# An antibody Fv against the C-terminal helix of a Marfavirus NifU protein

The target was the NIF system FeS cluster assembly NifU N-terminal domain-containing protein from Marfavirus, possibly a single domain of it: MKTVEIQRHIIAHVQVEVSNGYTQDLMIEVRGSTIFFRSRGKCTECNTMAAKAHAGKAINAAVALIPEMCDYERNEIGRLVLGLI

The starting antibody Fv: VH: EVQLVESGGGLVQPGGSLRLSCATSGYTFTSYVIHWMRQAPGKGLEWVAGIVPKYGLTSHNQRFMDRFTISVDKSTSTAYMQMNSLRAEDTAVYYCARLTVPYDNWAVKYFDVWGQGTLVTVSS VL: DIQMTQSPSSLSASVGDRVTITCRASQDIDDELNWYQQKPGKAPKLLIYYADRLQSGVPSRFSGSGSGTDYTLTISSLQPEDFATYYCQQVEAIPFTFGQGTKVEIK

The two are predicted to dock like this:
């Protein structure tokens, strides 16, 4: 039997800093060339090529589903996720 | 000075376990990604796994079938790799390395600092 | 998985020679390729990243070139300290993969 290989499949829950010092759960899922973000019942996505090409602009747009997330957190989460994959 | 120092290697019987450590110093631990590579005696390099210390996010080479897991302790700036169900073919020098992604170009990824390595020998 | 094939596997050269090592990826890796030098008993040392960028502290006799699937490391005038094994590595996607290495030996 030949199993279908999933080249990149990563799922994690992380706690991201939002304004006023609170944290919010963010689920990150990487499938192939797509990064999915989920929080509070909503989902956004970003293509890895778009994220690389625009210095995180596309990832920042995708994680905007937590509008209270600190700006530095948005930049770090995208940059560091790309360093993992 | 940026340093990564591996430890925890040694001789272990097949089926055994070891935990490797990667102690880091001289830089902001949570601003970089840590990856593990290995090199069997007289062979080339192979990527094993990676972790984003800031978030605990991990990636793994599927060929190791979840036998190796990685974690961090942010309070000591140390990464760990737990190796289970070890086999003779896991005999290698294991390296940790820091991966840099520049703020202004996220397509650029490179391993600029490596530890000295720690030898794991799996034999009866 | 992206396969990386280095050529040659080994070569013999004299001090002062120009050395060229090639690395071919099984698919386009969009310049996401690094070159490392490794001496016996030591960790790899980064030489070139992003196909053609020289790492700080690395002598200018080392250079990288190429695009798409075909990449080259060049040592313009080989020095005694350059006898080592050289590896390319793609970092376009996990699993990050290395070439099998090229051993550069003294003639």
């Amino acid at each position: 039997m030949k199993t279908v290989e999933i080249q990149r499949h990563i799922i994690a829950h992380v706690q991201v800093e939002v304004s006023n010092g609170y944290t919010q759960d963010l689920m990150i899922e990487v499938r192939g060339s797509t990064i999915f973000f989920r929080s509070r019942g909503k989902c956004t996505e970003c293509n890895t090529m778009a994220a690389k090409a625009h210095a995180g602009k596309a990832i920042n747009a995708a994680v905007a589903l937590i509008p209270e997330m600190c700006d530095y957190e948005r930049n770090e989460i995208g940059r560091l996720v790309l360093g993992l994959i | 000075e940026v340093q990564l120092v591996e430890s925890g290697g040694g001789l272990v019987q097949p089926g055994g376990s070891l935990r490797l450590s990667c102690a880091t110093s001289g830089y902001t631990f949570t601003s970089y990604v840590i990856h593990w590579m290995r090199q069997a005696p007289g062979k080339g390099l192979e990527w094993v796994a990676g972790i984003v210390p800031k978030y605990g996010l991990t990636s793994h080479n599927q060929r190791f079938m979840d036998r190796f897991t990685i974690s961090v302790d942010k309070s000591t700036s140390t990464a760990y790799m737990q190796m289970n169900s070890l086999r003779a073919e896991d005999t290698a020098v294991y390296y940790c390395a820091r991966l840099t992604v520049p703020y202004d170009n996220w397509a650029v990824k490179y391993f600029d600092v490596w530890g000295q390595g720690t030898l794991v020998t799996v034999s009866s | 998985d992206i396969q990386m094939t280095q050529s040659p596997s080994s070569l013999s050269a004299s001090v002062g020679d120009r050395v060229t090592i090639t690395c071919r990826a099984s698919q386009d890796i969009d310049d996401e390729l690094n070159w490392y030098q490794q001496k016996p008993g030591k960790a790899p040392k980064l030489l070139i990243y992003y196909a053609d960028r020289l790492q700080s502290g690395v002598p200018s006799r080392f250079s990288g070139s190429g695009s798409g699937t075909d990449y080259t490391l060049t040592i313009s005038s080989l020095q005694p300290e350059d006898f080592a094994t050289y590896y390319c590595q793609q970092v376009e996607a996990i699993p990050f993969t290395f070439g099998q290495g090229t051993k550069v030996e003294i003639k």

The site centered on the target's C-terminal helix, from Glu73 to Leu84, and the final residue, Ile85. On one side lay strand residues Ile10, Ala12, Val14 and Ile28, with Arg8 in a nearby loop; on the other lay Lys52, Ala55, Gly56 and Ile59. All structures and binding effects here came from computation rather than experiment.

Numbering is sequential along each chain, not by an antibody scheme. Antibody residues carry a heavy-chain or light-chain label, and unlabeled residues are the target's. Each variant was built on the running best, initially the starting Fv, and compared with it.

## The strand face and the helix flanks

The first variant combined heavy-chain G50S and L57D. The glycine had grazed Leu84, and the leucine had packed against Ala12 and Leu84. The pair was predicted to be severely damaging, and no reliable pose emerged. A carboxylate on a hydrophobic patch is costly, and serine may have crowded Leu84, but the two effects could not be separated.

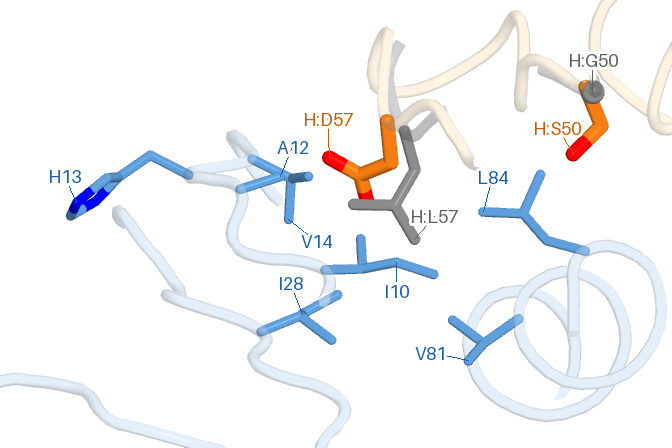
Heavy-chain L57D and G50S overlaid on the earlier pose near Ala12 and Leu84, with old side chains gray, new ones orange and target residues blue. Each close-up shows one of several predicted models, with close polar atoms joined by dashes; the text counts only contacts that most of the models share.

Next came heavy-chain W106F with light-chain I94T. The tryptophan had covered Ala55, Gly56, Ile59, Asn75, Gly78, Arg79 and Leu82; the isoleucine had touched Arg8 and Ile85, forming a backbone hydrogen bond with the latter. This variant underperformed in silico. Threonine hydrogen-bonded to Arg8 and the Leu84 backbone, while phenylalanine no longer reached Ile59 or Asn75. The smaller ring may have underfilled this broad hollow.

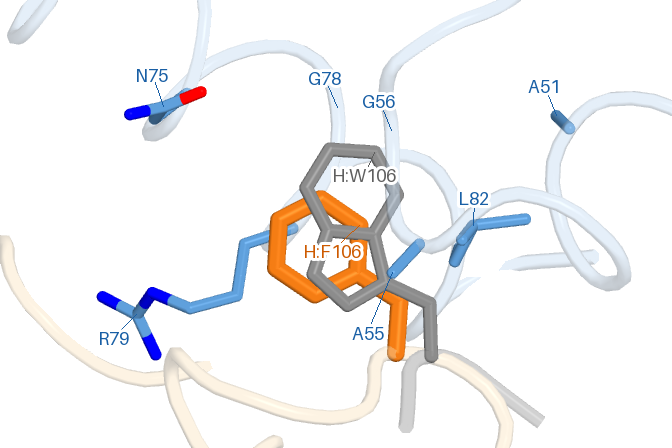
Heavy-chain W106F beside Ala55, Gly56, Gly78, Arg79 and Leu82.

Heavy-chain S59N and light-chain I94V followed. The serine had touched Ile10 and Leu84 and hydrogen-bonded to the Leu84 backbone, next to the isoleucine's hold on Arg8 and Ile85. Together they were predicted to destabilize the complex. Asparagine kept the serine's contacts, but valine lost Arg8 and the backbone bond to Ile85, which probably loosened the grip on the target's terminus.

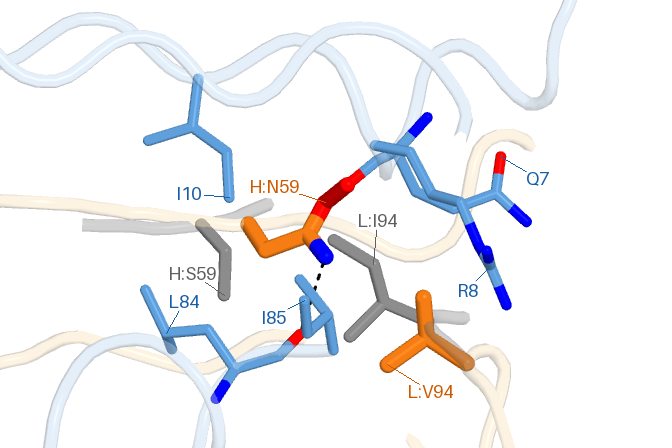
Light-chain I94V and heavy-chain S59N around Arg8, Ile10, Leu84 and Ile85.

Heavy-chain L57Y replaced the leucine on Ala12 and Leu84, while heavy-chain Y103Q removed a tyrosine hydrogen-bonded to Glu76 and Arg79. In silico, the variant underperformed badly. The new tyrosine spread over Ile10, Ala12, Val14, Ile28 and Val81 but left Leu84, and glutamine touched Arg79 without either hydrogen bond. Wider coverage of the strands apparently did not repay these losses on the helix.

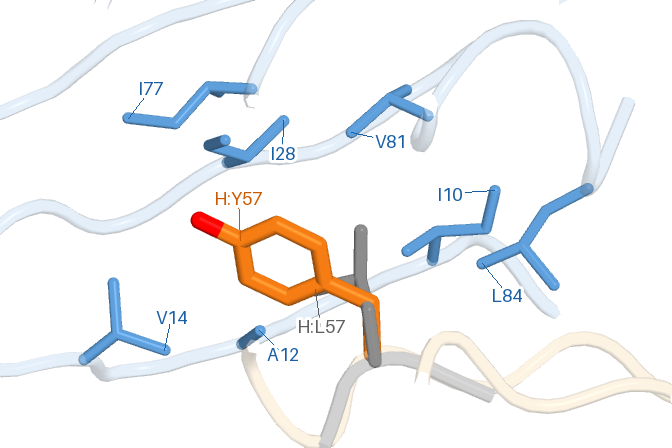
Heavy-chain L57Y among Ile10, Ala12, Val14, Ile28 and Val81.

Another variant paired heavy-chain Y55F and T58Y. The tyrosine had packed on Val14, Glu73 and Ile77 and hydrogen-bonded to Glu73; the threonine had only brushed Ile10 and Leu84. A large destabilization was predicted. Phenylalanine exchanged Glu73 for Leu80, and the new tyrosine lay on Ile10. The missing hydrogen bond or the added bulk could have been responsible.

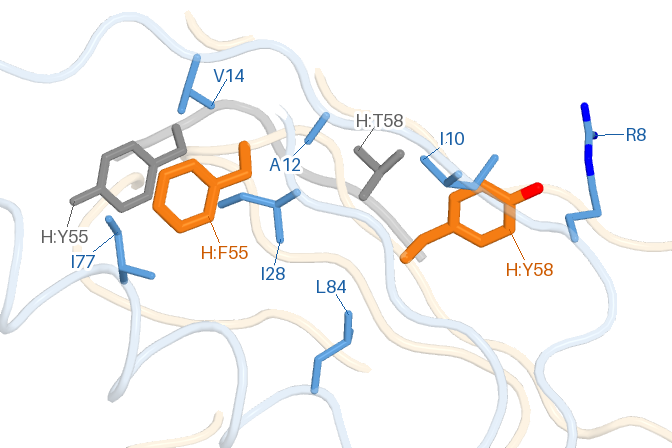
Heavy-chain Y55F and T58Y with Ile10, Val14 and Ile77.

## Around Gly83 and Leu84

Heavy-chain V33L and L57Q were then joined by light-chain I94Y. The valine had sat on Leu80, Gly83 and Leu84, the leucine on Ala12 and Leu84, and the isoleucine on Arg8 and Ile85. This combination was predicted to be highly damaging. The pose shifted: tyrosine hydrogen-bonded to the Gly83 backbone, heavy-chain His35 lost its own bond there, and heavy-chain Leu33 moved to Leu82. Glutamine stayed on the hydrophobic patch. The bulky tyrosine may have displaced the helix end.

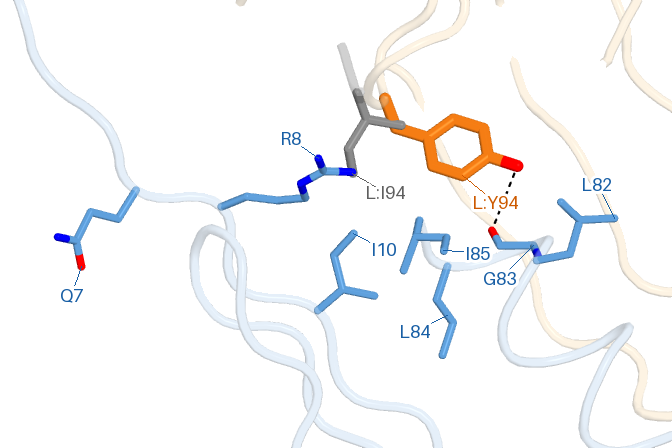
Light-chain I94Y against Gly83, Leu84 and Ile85.

Heavy-chain L57M, again at the contact with Ala12 and Leu84, came with light-chain A93P, where alanine had skimmed Arg8 and Ile85. The variant outperformed the starting Fv in silico and became the running best. Methionine kept both contacts and added Ile10, Ile28 and Val81, while proline remained peripheral. A flexible, nonpolar chain plausibly reached the strands without giving up the helix, although proline may also have helped by stiffening its loop.

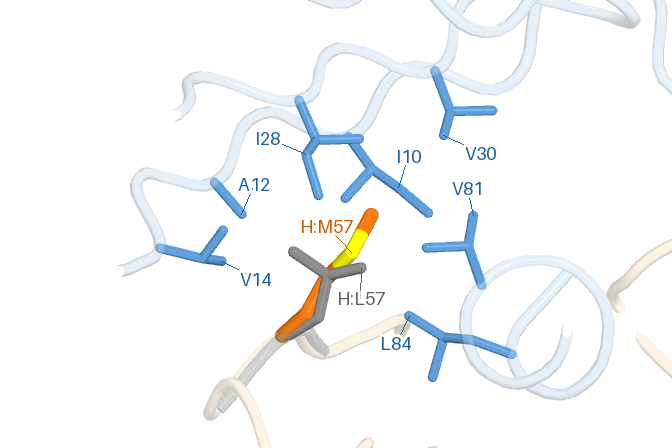
Heavy-chain L57M amid Ile10, Ala12, Ile28, Val81 and Leu84.

On that background, heavy-chain V52Y altered a contact with Leu80 and Leu84, and light-chain E32Y removed a salt bridge to Lys52. The prediction was strongly destabilizing, with no dependable pose. Tyrosine may have been too large against the helix, and losing the charge pair could have compounded the problem.

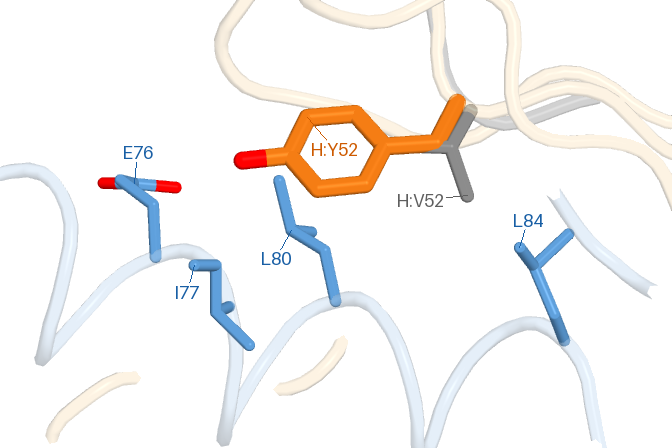
Heavy-chain V52Y near Leu80 and Leu84.

Heavy-chain V33L returned at the contact with Leu80, Gly83 and Leu84, now alongside light-chain D30T, whose aspartate had barely reached Met49. Both were predicted to be tolerated, without a gain, and neither was kept. Leucine retained the valine's partners, and threonine packed on Met49. This suggested that V33L alone had not caused the earlier shift.

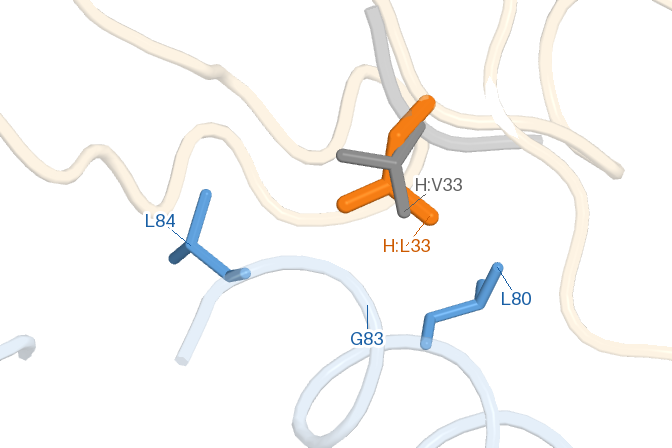
Heavy-chain V33L facing Leu80, Gly83 and Leu84.

## The charged rim and the helix backbone

Heavy-chain A107D changed an alanine resting on Lys52, and light-chain F96Y a phenylalanine resting on Ile85. The variant underperformed by a wide margin in silico. Aspartate touched Lys52 without forming a salt bridge; tyrosine hydrogen-bonded to the Gly83 backbone, and heavy-chain Val33 lost Leu84. Burying new polar groups may have cost more than that bond returned.

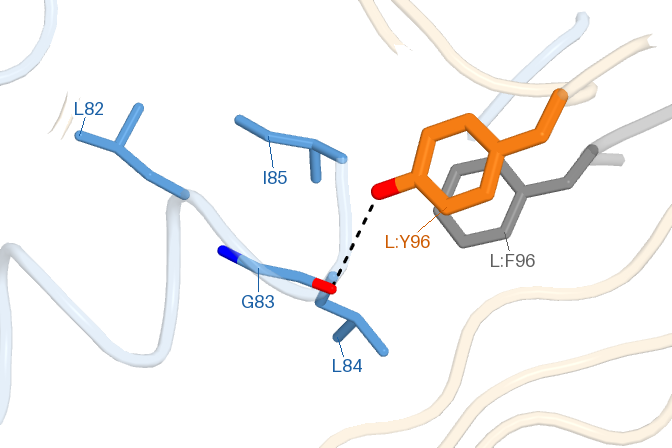
Light-chain F96Y beside Gly83, Leu84 and Ile85.

Heavy-chain Y55F, removing the hydroxyl bonded to Glu73, was next combined with light-chain P93N at the edge of Arg8 and Ile85. The predicted effect was neutral, so the running best stood. Phenylalanine packed on Val14, Ile28, Ile77 and Val81, and asparagine hydrogen-bonded to Arg8. The Glu73 bond thus seemed dispensable here, casting more suspicion on heavy-chain T58Y in the earlier pairing.

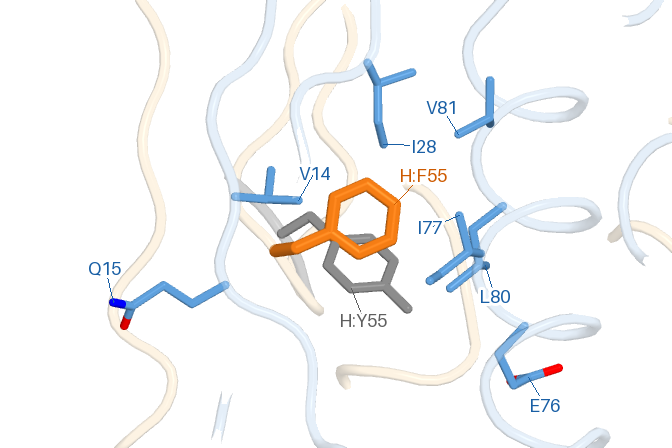
Heavy-chain Y55F among Val14, Ile28, Ile77 and Val81.

Heavy-chain Y55F, at Val14, Glu73 and Ile77, also appeared with heavy-chain K109D and light-chain F96Y. The lysine had hydrogen-bonded to the Leu82 backbone despite lying near the like-charged Lys52, and the phenylalanine had contacted Ile85. The set was predicted to destabilize the complex severely, and no credible pose was found. Carbonyls exposed at a helix's C-terminal end generally favor positive charge, so aspartate may have been repelled. Light-chain F96Y was also suspect.

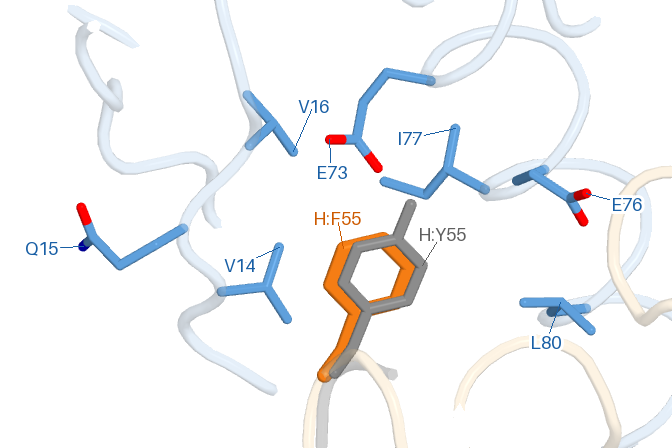
Heavy-chain Y55F overlaid on the earlier pose near Val14, Glu73 and Ile77.

Heavy-chain H35S and V101E both changed hydrogen-bonding residues. The histidine had bonded to the Gly83 backbone and touched Leu84; the valine had packed on Arg79 and bonded to it through its backbone. Heavy damage was predicted. Serine made no lasting contact, and glutamate touched Arg79 with neither that bond nor a salt bridge. Two anchors on the helix were gone, which likely explained the result.

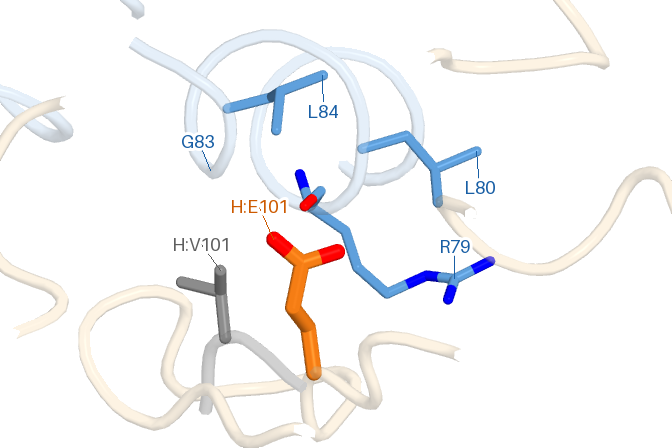
Heavy-chain V101E with Arg79, Leu80, Gly83 and Leu84.

## The Leu80 face and the target's terminus

Heavy-chain V52P replaced the valine on Leu80 and Leu84, while light-chain F96M replaced the ring on Ile85. This variant greatly underperformed in silico and yielded no trustworthy pose. Proline may have distorted CDR-H2, or methionine may have supported Ile85 less firmly.

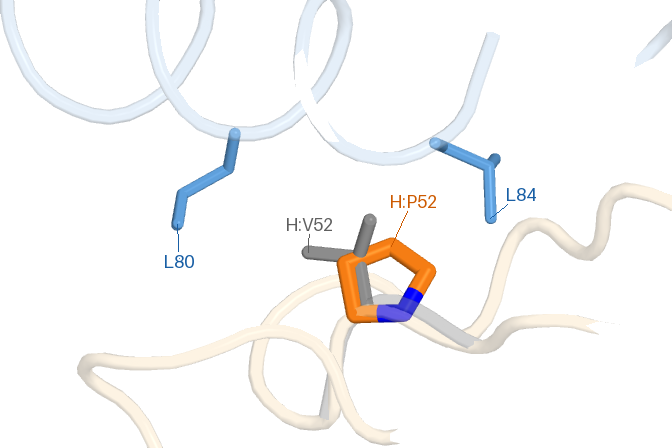
Heavy-chain V52P overlaid on the earlier pose beside Leu80 and Leu84.

Heavy-chain V52I, at the same two leucines, was paired with light-chain I94T, at Arg8 and Ile85. The pair was predicted to be advantageous and entered the running best. Isoleucine added Val81, and threonine hydrogen-bonded to Arg8 while preserving the backbone bond to Ile85, though some neighboring contacts lapsed. Both looked like good local fits, but neither was tested alone. The result pointed toward heavy-chain W106F as the liability when light-chain I94T first appeared.

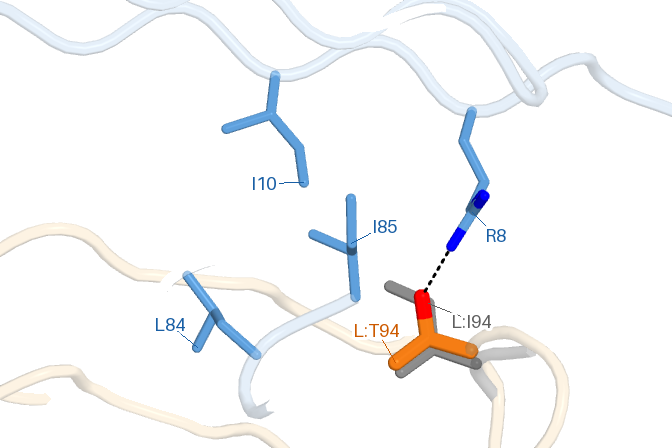
Light-chain I94T with Arg8, Leu84 and Ile85.

Heavy-chain G56R and L99V were then combined with light-chain D31G. Only the leucine had made steady contact, with Gly83. These mutations were predicted to stabilize the complex, and all three were carried forward. Valine barely reached Gly83, and the other two still made no steady contact. Nearby, heavy-chain Val101 gained Leu82 and heavy-chain Trp106 gained Lys52, while other contacts disappeared. The contacts did not clearly explain the improvement.

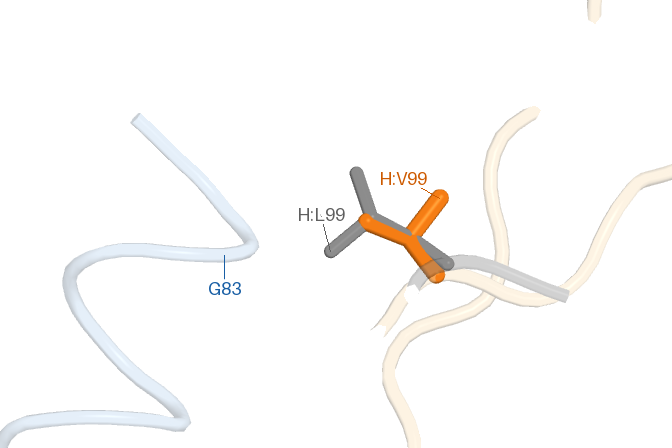
Heavy-chain L99V opposite Gly83.

Heavy-chain Y32W and G50R enlarged residues that had only grazed Leu80 and Leu84, respectively. The variant was predicted to be very damaging, with no convincing pose. Both substitutions tried at heavy-chain Gly50 had now accompanied this result, suggesting little room there, though each came with another mutation.

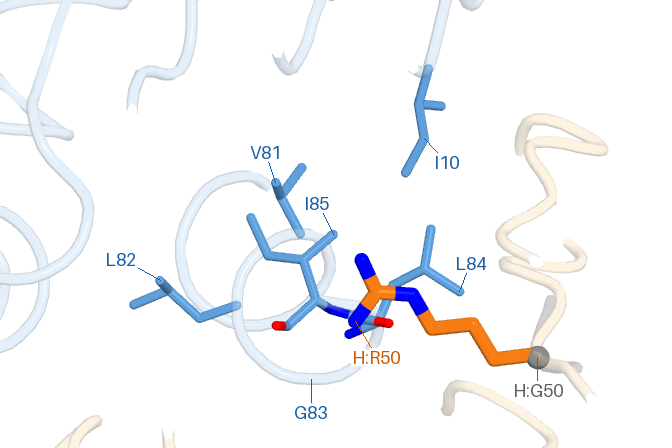
Heavy-chain G50R overlaid on the earlier pose near Gly83, Leu84 and Ile85.

## The interface as a whole

The best design carried heavy-chain V52I, G56R, L57M and L99V with light-chain D31G, A93P and I94T. It far outperformed the starting Fv in silico, and its interface was predicted with confidence.

Its sequence: VH: EVQLVESGGGLVQPGGSLRLSCATSGYTFTSYVIHWMRQAPGKGLEWVAGIIPKYRMTSHNQRFMDRFTISVDKSTSTAYMQMNSLRAEDTAVYYCARVTVPYDNWAVKYFDVWGQGTLVTVSS VL: DIQMTQSPSSLSASVGDRVTITCRASQDIDGELNWYQQKPGKAPKLLIYYADRLQSGVPSRFSGSGSGTDYTLTISSLQPEDFATYYCQQVEPTPFTFGQGTKVEIK

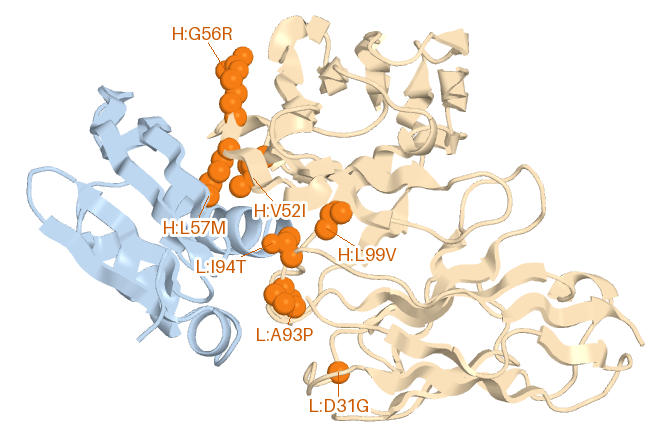
The final complex, with the target pale blue, the antibody pale orange and side chains that differ from the start as orange spheres.

The predictions favored close nonpolar packing along Leu80, Val81 and Leu84: valine or leucine at heavy-chain 33, isoleucine at heavy-chain 52, and methionine at heavy-chain 57 reaching across to the strands. They favored an aromatic ring at heavy-chain 55 over Val14 and Ile77, and tryptophan at heavy-chain 106 in the hollow by Gly56 and Gly78.

Specific contacts framed that core in the models. Heavy-chain His35 bonded to the Gly83 backbone, heavy-chain Val101 and Tyr103 held Arg79, and light-chain Glu32 and Glu92 paired with Lys52. At the terminus, light-chain Thr94 engaged Arg8 and the Ile85 backbone, while light-chain Phe96 packed on Ile85.

The predictions argued against side chains at heavy-chain 50, tyrosine at heavy-chain 52, 57 or 58 or light-chain 94 or 96, polar groups at heavy-chain 57, and new carboxylates in CDR-H3, even near a basic target residue. Because mutations always came in groups, these preferences remained inferences. Overall, the predictions favored modest changes that extended hydrophobic packing while keeping the hydrogen bonds to Arg79, Gly83 and Ile85.